# Design review: a minibinder for ribosomal RNA large subunit methyltransferase H

The target is ribosomal RNA large subunit methyltransferase H from Oscillospiraceae.

Target sequence: MLNVQIVCIGKLKESYWRLACSEYEKRMQSFAKFSIRELSECRLPENPSPAQIKAALREEGEHILSECKNAEIVPLCIEGKEISSPDLAKWIENKAVSGVSSISFVIGSSFGLDDSVKGSGNLRLSMSPMTFPHQLARVMLCEQIYRSFQILNHGKYHK

Starting binder: GDFDEEILEEFEEDMGGPDDFRDVFFAIIELFWYLFEAISAGNEEEARQFLDAVKRFIRDHKDILKENGSFYKLAKEMAKSLEEMLEELRRNR

Predicted complex (target, then binder):
Amino acid sequence: MLNVQIVCIGKLKESYWRLACSEYEKRMQSFAKFSIRELSECRLPENPSPAQIKAALREEGEHILSECKNAEIVPLCIEGKEISSPDLAKWIENKAVSGVSSISFVIGSSFGLDDSVKGSGNLRLSMSPMTFPHQLARVMLCEQIYRSFQILNHGKYHK
Amino acid sequence: GDFDEEILEEFEEDMGGPDDFRDVFFAIIELFWYLFEAISAGNEEEARQFLDAVKRFIRDHKDILKENGSFYKLAKEMAKSLEEMLEELRRNR
Repeated sequence: MLNVQIVCIGKLKESYWRLACSEYEKRMQSFAKFSIRELSECRLPENPSPAQIKAALREEGEHILSECKNAEIVPLCIEGKEISSPDLAKWIENKAVSGVSSISFVIGSSFGLDDSVKGSGNLRLSMSPMTFPHQLARVMLCEQIYRSFQILNHGKYHK
Repeated sequence: GDFDEEILEEFEEDMGGPDDFRDVFFAIIELFWYLFEAISAGNEEEARQFLDAVKRFIRDHKDILKENGSFYKLAKEMAKSLEEMLEELRRNR
């Protein structure tokens, strides 16, 4: 069974976000071994300099890459591809057929992701040109992944 | 109109009918997802229909949502942001 992980920077602050993520973990069980891994956000001062942001993102990126060892990494970033659920489903299927056993989707902090993370995979995703609050972005990514697996499951009946 | 009522009835039926915060929360997430998909696909008419549906759904369940005021505020702000994106698409066609 495919291992699918969301690796994200920061903790959920409200119980309704945690409830949402727990529900998606439950819904995913029939499709994949699904988990969400929260990593610590680097502290930054108010109005951090570009150099301070870059250093924080690099440190977070090292932790992300260590967590995603041996996985197909899919960073969420603005420069990524806006992709439909059917297209994401096809991408996931193609990776599984090609022998990929683990896929890690990555959500950075509010300042984004280091270039090393953005360059580490074959697909970069964009959820929207609009800025989602990071906690909502996590839930929307869960929804998109869930819908992709629903399409793959229903597609077996139409092939 | 009749279209937004038909959409909302389907979502409320899928929820099983309870009015607790959990069911309202997931319905709103799903409506935003459909709206986002329509905007991303450039389907202006479908996006407008889902926008009207989510705005009505937020209004109709305001009391439940206000039990978690931070989410209520976020849902209204997100609907506004998605409306602005839809207006951008209309202006650029």

All structures and changes in binding described here were predicted computationally, and none was confirmed by measurement.

## Trial 1

Tryptophan went in place of the binder's Phe36, which lay against the target's Met127 and Ser128, and asparagine in place of Ser70, which hydrogen-bonded to target Tyr16. The mutant was predicted to bind much like the baseline (the best design so far, here the starting binder) and was not kept. Trp36 hydrogen-bonded to the Met127 backbone and reached Phe132, while Asn70 lost the bond to Tyr16. Gain and loss may have cancelled.

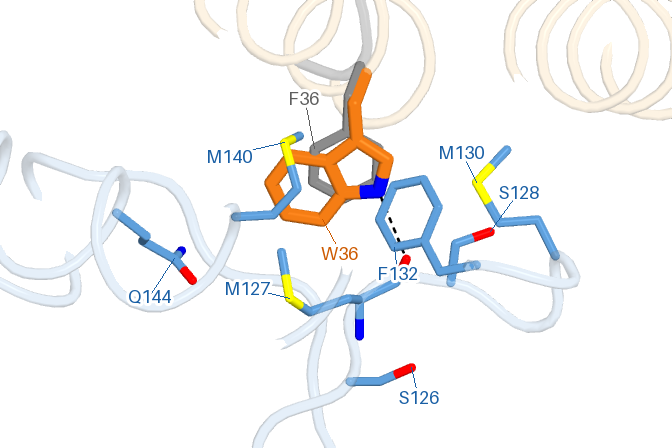
Tryptophan in place of Phe36 near Met127 and Phe132, with the old side chain gray, the new one orange and target residues blue. Only one of the repeated predictions is pictured each time, with dashes for its possible hydrogen bonds; the text follows the consensus of the predictions, so the two can differ.

## Trial 2

Methionine replaced the binder's Phe71, which packed against the target's Tyr16 and Trp17 and made a backbone hydrogen bond with Tyr16. The modelled interaction suffered, so the baseline stood. Met71 touched both residues but lost the bond. A flexible chain probably fits this aromatic pair less well than a ring does.

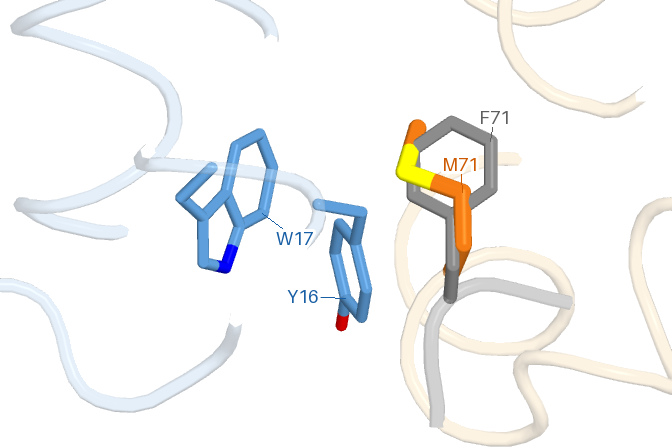
Methionine in place of Phe71, beside target Tyr16 and Trp17.

## Trial 3

The binder received tyrosine in place of Phe21 and glutamine in place of Asn68, both neighbors of target Tyr16. It also took asparagine in place of Phe26, which covered target Ala20, Glu23 and Tyr24, and methionine in place of Tyr34, which hydrogen-bonded to target Arg147. In the prediction, the set appeared to compromise binding, and it was dropped. No reliable pose emerged. Losing the nonpolar cover of Phe26 is one possible cause, though no replacement was isolated.

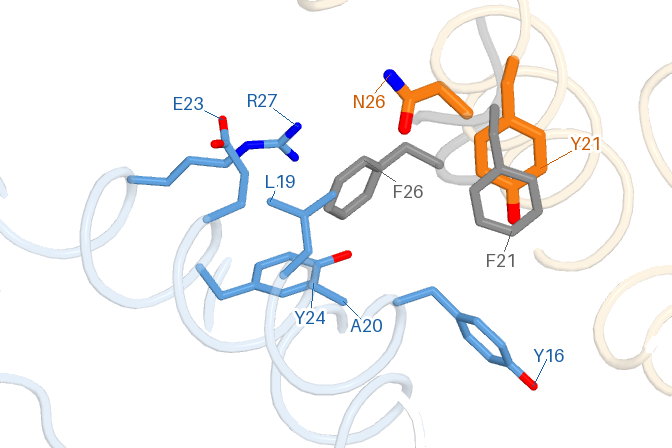
Asparagine in place of Phe26 and tyrosine in place of Phe21, laid onto the earlier pose near target Tyr16, Ala20, Glu23 and Tyr24.

## Trial 4

Leucine replaced the binder's Phe26, over target Ala20, Glu23 and Tyr24, and phenylalanine replaced Tyr34, the hydrogen-bond partner of target Arg147. The pair left predicted binding about as it was and was not adopted. Leu26 kept Ala20 and Glu23, and Phe34 still lay against Arg147. The tyrosine's hydrogen bond seemed dispensable, although a new one from binder Glu37 to target Ser85 may have compensated.

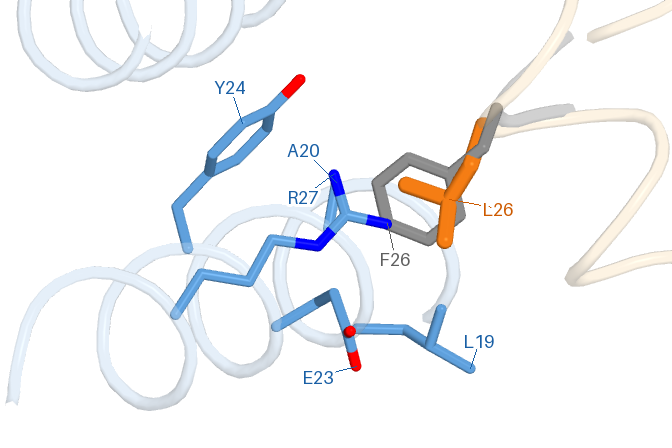
Leucine in place of Phe26, near target Ala20, Glu23 and Tyr24.

## Trial 5

Asparagine went in place of the binder's Phe36, beside target Met127 and Ser128, and arginine in place of Met78, which rested on target Met130, Phe132 and Leu136. Computed affinity turned out lower, and both were discarded. The variant could not be placed with confidence. Either polar side chain could have been a poor match for this largely hydrophobic patch.

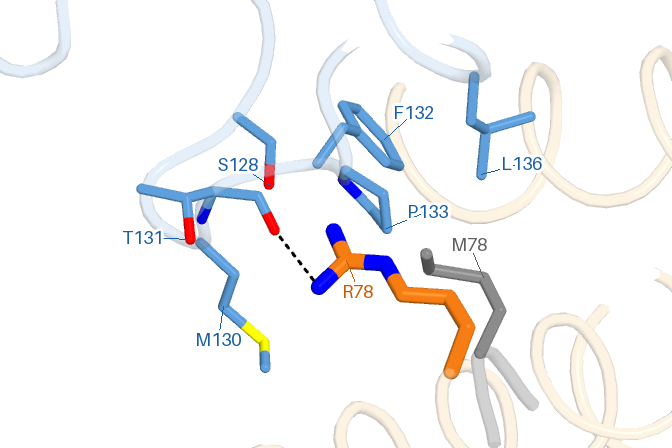
Arginine in place of Met78, near target Met130, Phe132 and Leu136.

## Trial 6

Phenylalanine replaced the binder's Trp33, which sat against the target's Met140, Glu143 and Arg147. The mutant was expected to bind more avidly and became the baseline. Phe33 kept those contacts and added Gln144, while binder Phe36 moved from Met127 and Ser128 onto Met140. The smaller ring probably let the binder's second helix seat better against the target helix.

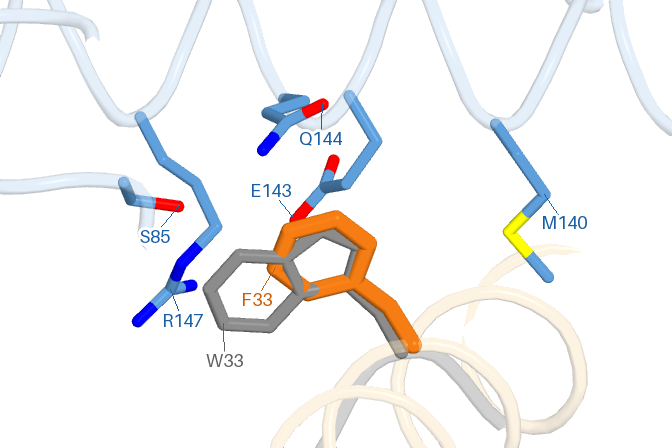
Phenylalanine in place of Trp33, among target Met140, Glu143, Gln144 and Arg147.

## Trial 7

Leucine went in place of the binder's Phe25, which touched target Tyr16, Trp17 and Ala20, and tyrosine in place of Phe71, also against Tyr16. The predicted interaction suffered badly, and the baseline was retained. With no dependable pose, the cause was unclear. The added hydroxyl at 71 may have been hard to accommodate, or changing both rings beside Tyr16 may have been too much.

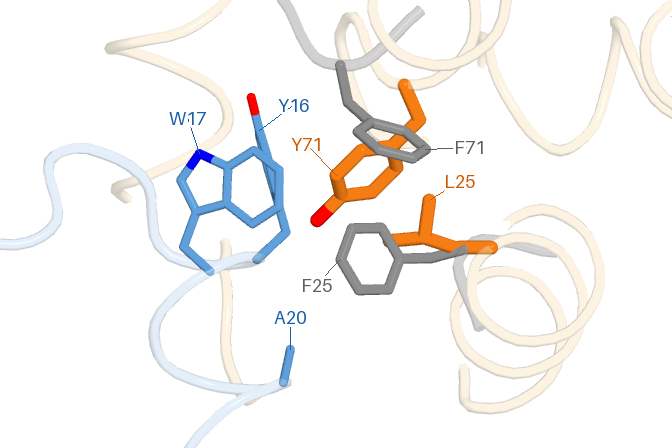
Tyrosine in place of Phe71 and leucine in place of Phe25, laid onto the earlier pose by target Tyr16, Trp17 and Ala20.

## Trial 8

Glutamine replaced the binder's Phe25, over target Tyr16, Trp17 and Ala20, and valine replaced Phe33, over target Met140, Glu143, Gln144 and Arg147. Threonine also replaced Leu8, which had no steady contact, and aspartate replaced Ser81, which grazed target Met130. The combination appeared to compromise modelled binding severely and was rejected. Its position on the target was uncertain. Trading central rings for a polar and a short side chain plausibly removed too much packing.

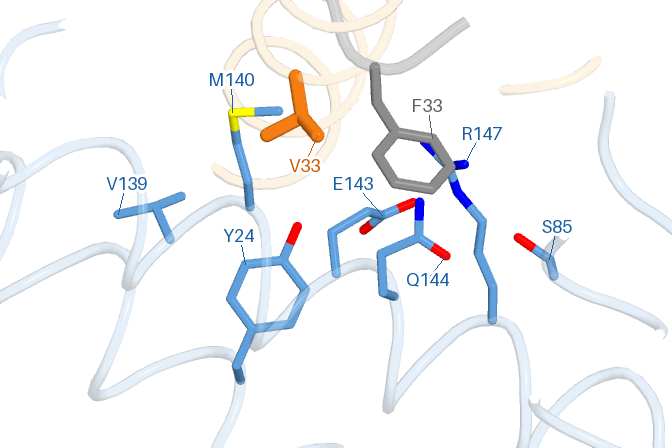
Valine in place of Phe33, near target Met140, Glu143, Gln144 and Arg147.

## Trial 9

Lysine went in place of the binder's Arg22, which formed a salt bridge with target Glu23 but lay near the like-charged Arg27. Tryptophan went in place of Phe36, now against target Phe132 and Met140. Together they strengthened predicted binding and were carried forward. Lys22 kept the salt bridge without crowding Arg27, and Trp36 spanned Met127 and Phe132. Reduced repulsion or the broader ring could be responsible, although Trp36 had brought no net gain alongside Asn70 in trial 1.

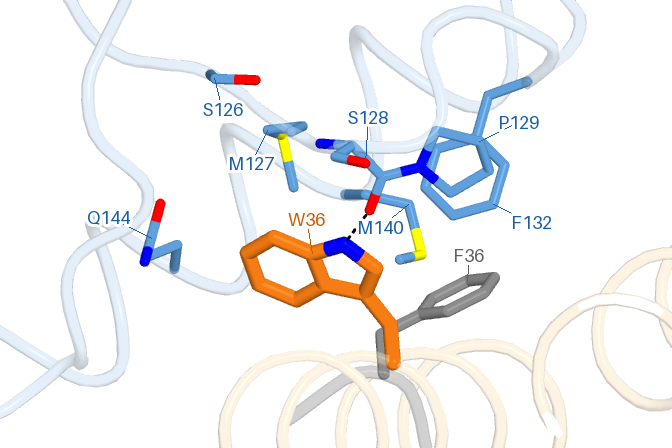
Tryptophan in place of Phe36, near target Met127, Phe132 and Met140.

## Trial 10

Tyrosine replaced the binder's Phe21, against target Tyr16, and asparagine replaced Ser40, which hydrogen-bonded to target Glu82. Predicted affinity came out lower, so neither was kept. Asn40 hydrogen-bonded to Ser128 and the Met127 backbone, but the pose shifted. Tyr21 lost steady contact, and binder Phe25 left Tyr16 and Trp17. The new bonds apparently did not repay the lost aromatic packing.

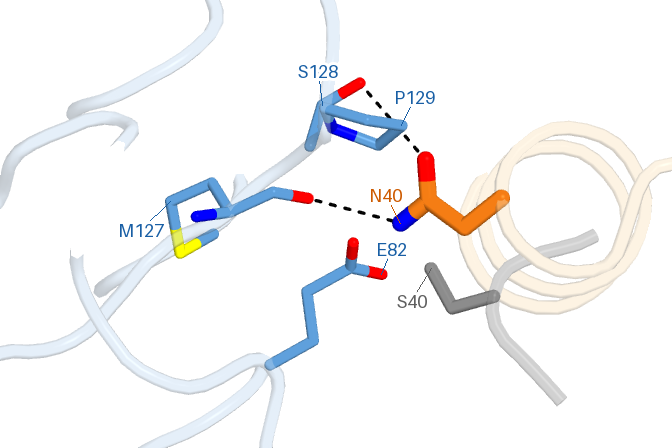
Asparagine in place of Ser40, near target Glu82, Met127 and Ser128.

## Trial 11

Methionine went in place of Phe3 and tryptophan in place of Phe11, both in the binder's first helix and without steady target contact. The mutant was expected to bind about as the baseline did and was set aside. Neither new side chain engaged the target, which probably explains the indifference.

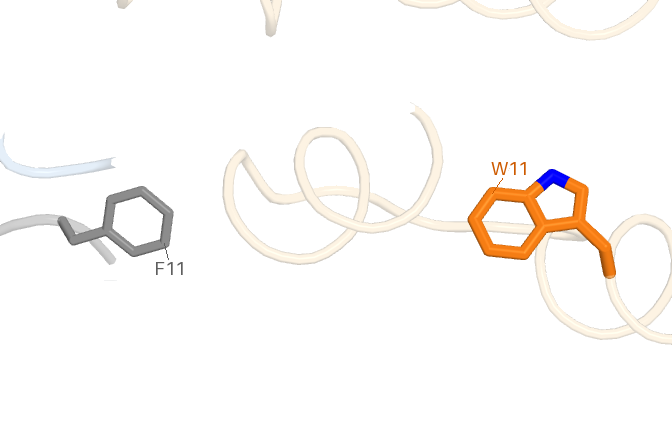
Tryptophan in place of Phe11, with the old binder laid onto the new pose and no target residue close enough to draw.

## Trial 12

The binder took tyrosine in place of Phe3 and phenylalanine in place of Ala41, neither of which had steady target contact. Histidine replaced Tyr34, against target Arg147, and phenylalanine replaced Leu74, against target Trp17 and Pro133. The computed interaction benefited, and the whole set entered the baseline. Phe41 reached the target loop at Glu82, Ile83 and Ser84, and Phe74 added Leu136. Tyr3 stayed clear of the target and His34 only brushed Arg147. The added packing is the likeliest explanation, though no single replacement can be credited.

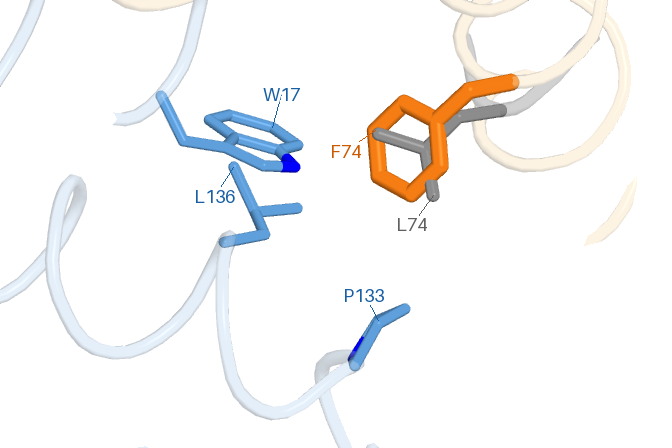
Phenylalanine in place of Leu74, against target Trp17, Pro133 and Leu136.

## Trial 13

Isoleucine replaced the binder's Phe32, which packed against target Met140, and lysine replaced Ser40, now only skimming target Glu82, Ser128 and Pro129. In the model, the pair appeared to compromise binding greatly, and it was dropped. Lys40 formed a salt bridge with Glu82, but Ile32 hardly reached Met140. Losing the ring may have cost packing against the target or within the binder, although the modest contact changes did not explain so large a fall.

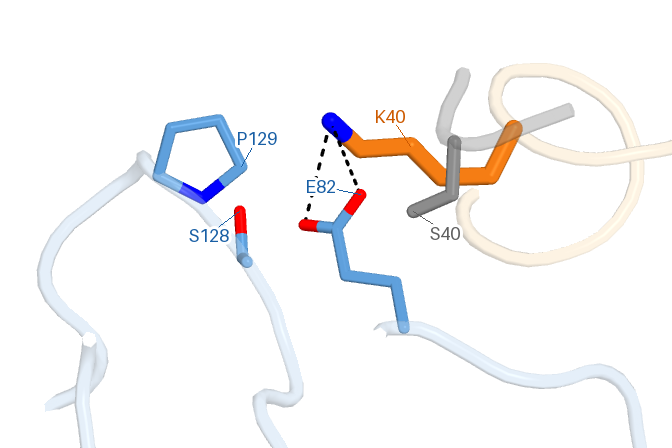
Lysine in place of Ser40, near target Glu82, Ser128 and Pro129.

## Trial 14

Arginine went in place of the binder's Glu30, which lay close to the like-charged target Glu143. This left predicted binding essentially as it was, and Glu30 stayed. Arg30 packed against target Tyr157 and hydrogen-bonded to its backbone, but also approached Arg147. One repulsion seems to have been exchanged for another.

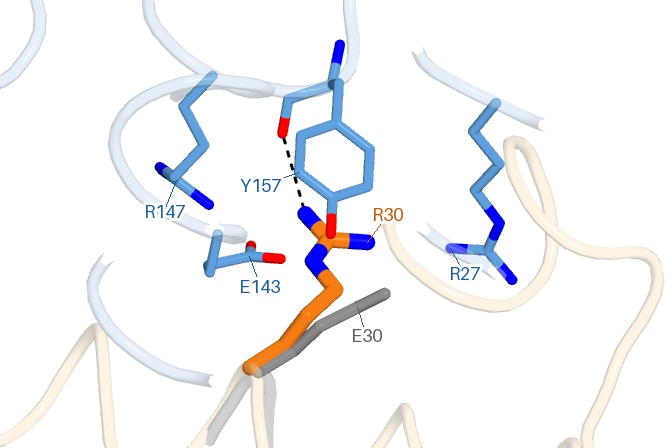
Arginine in place of Glu30, near target Glu143, Arg147 and Tyr157.

## Trial 15

Leucine replaced the binder's Phe25, over target Tyr16, Trp17 and Ala20, and lysine again replaced Ser40, at the edge of target Glu82, Ser128 and Pro129. Computed affinity turned out higher, and both were kept. Leu25 packed against Tyr16, Leu19 and Ala20, binder Ile29 took up contact with Trp17, and Lys40 paired with Glu82. The repacking, the salt bridge or both may have helped. Each replacement had appeared in a much weaker variant, which casts suspicion on their partners then, Tyr71 and Ile32, though the baselines were not all the same.

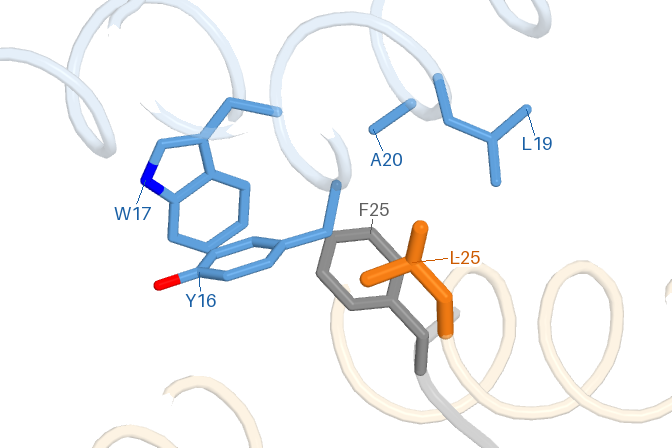
Leucine in place of Phe25, near target Tyr16, Trp17, Leu19 and Ala20.

## Trial 16

Glutamate went in place of the binder's Asp14, which had no steady contact, and lysine in place of Ser70, which lightly touched the target's Glu14 and Tyr16. The mutant was predicted to bind about as well as the baseline and was not adopted. Lys70 formed a salt bridge with target Glu14, while the new glutamate stayed off the interface. Water may have screened this peripheral charge pair.

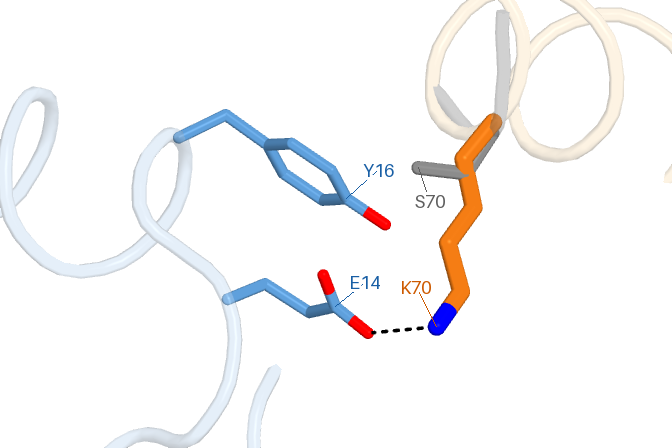
Lysine in place of Ser70, near target Glu14 and Tyr16.

## The final design

The best design came from trial 15 and combined the replacements of trials 6, 9, 12 and 15. It had a confidently modelled interface and was predicted to bind far better than the starting binder.

Final binder: GDYDEEILEEFEEDMGGPDDFKDVLFAIIELFFHLWEAIKFGNEEEARQFLDAVKRFIRDHKDILKENGSFYKFAKEMAKSLEEMLEELRRNR

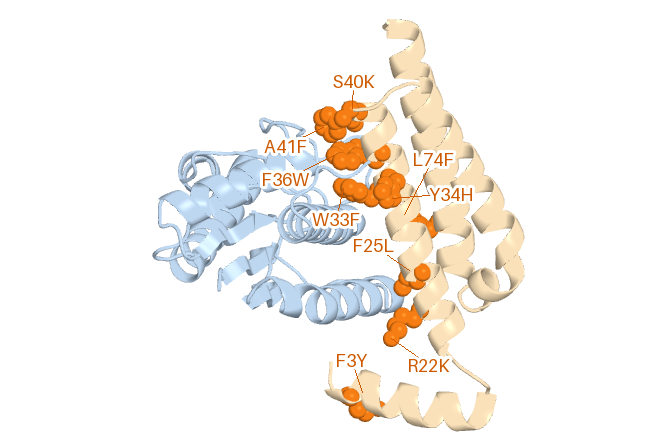
The final complex, with the target pale blue, the binder pale orange and side chains that differ from the start as orange spheres.

## What the target wants from a binder

The predictions favored hydrophobic packing from the binder's second and fourth helices. Phe21, Leu25, Ile29 and Phe71 covered the target surface around Tyr16 and Trp17, with Phe26 beside Tyr24. Phe33 suited the stretch from target Met140 to Arg147 better than tryptophan did, the only gain traced to a single replacement. Trp36, Phe74 and Met78 covered the target patch spanning Met127, Phe132 and Leu136, and Phe41 extended onto the loop at Ile83.

At the margins, the favored designs had lysines at binder positions 22 and 40, facing target Glu23 and Glu82. Position 34 accepted several rings beside target Arg147. Positive charges at 30 and 70, and first-helix changes made alone, brought no predicted gain.

The predictions disfavored methionine at 71. They also disfavored variants with tyrosine at 21 or 71, polar residues at 25, 26, 36 or 78, or smaller branched residues at 32 or 33, although these were tested only in combination. New hydrogen bonds and salt bridges did not rescue predicted binding in variants that lost aromatic packing.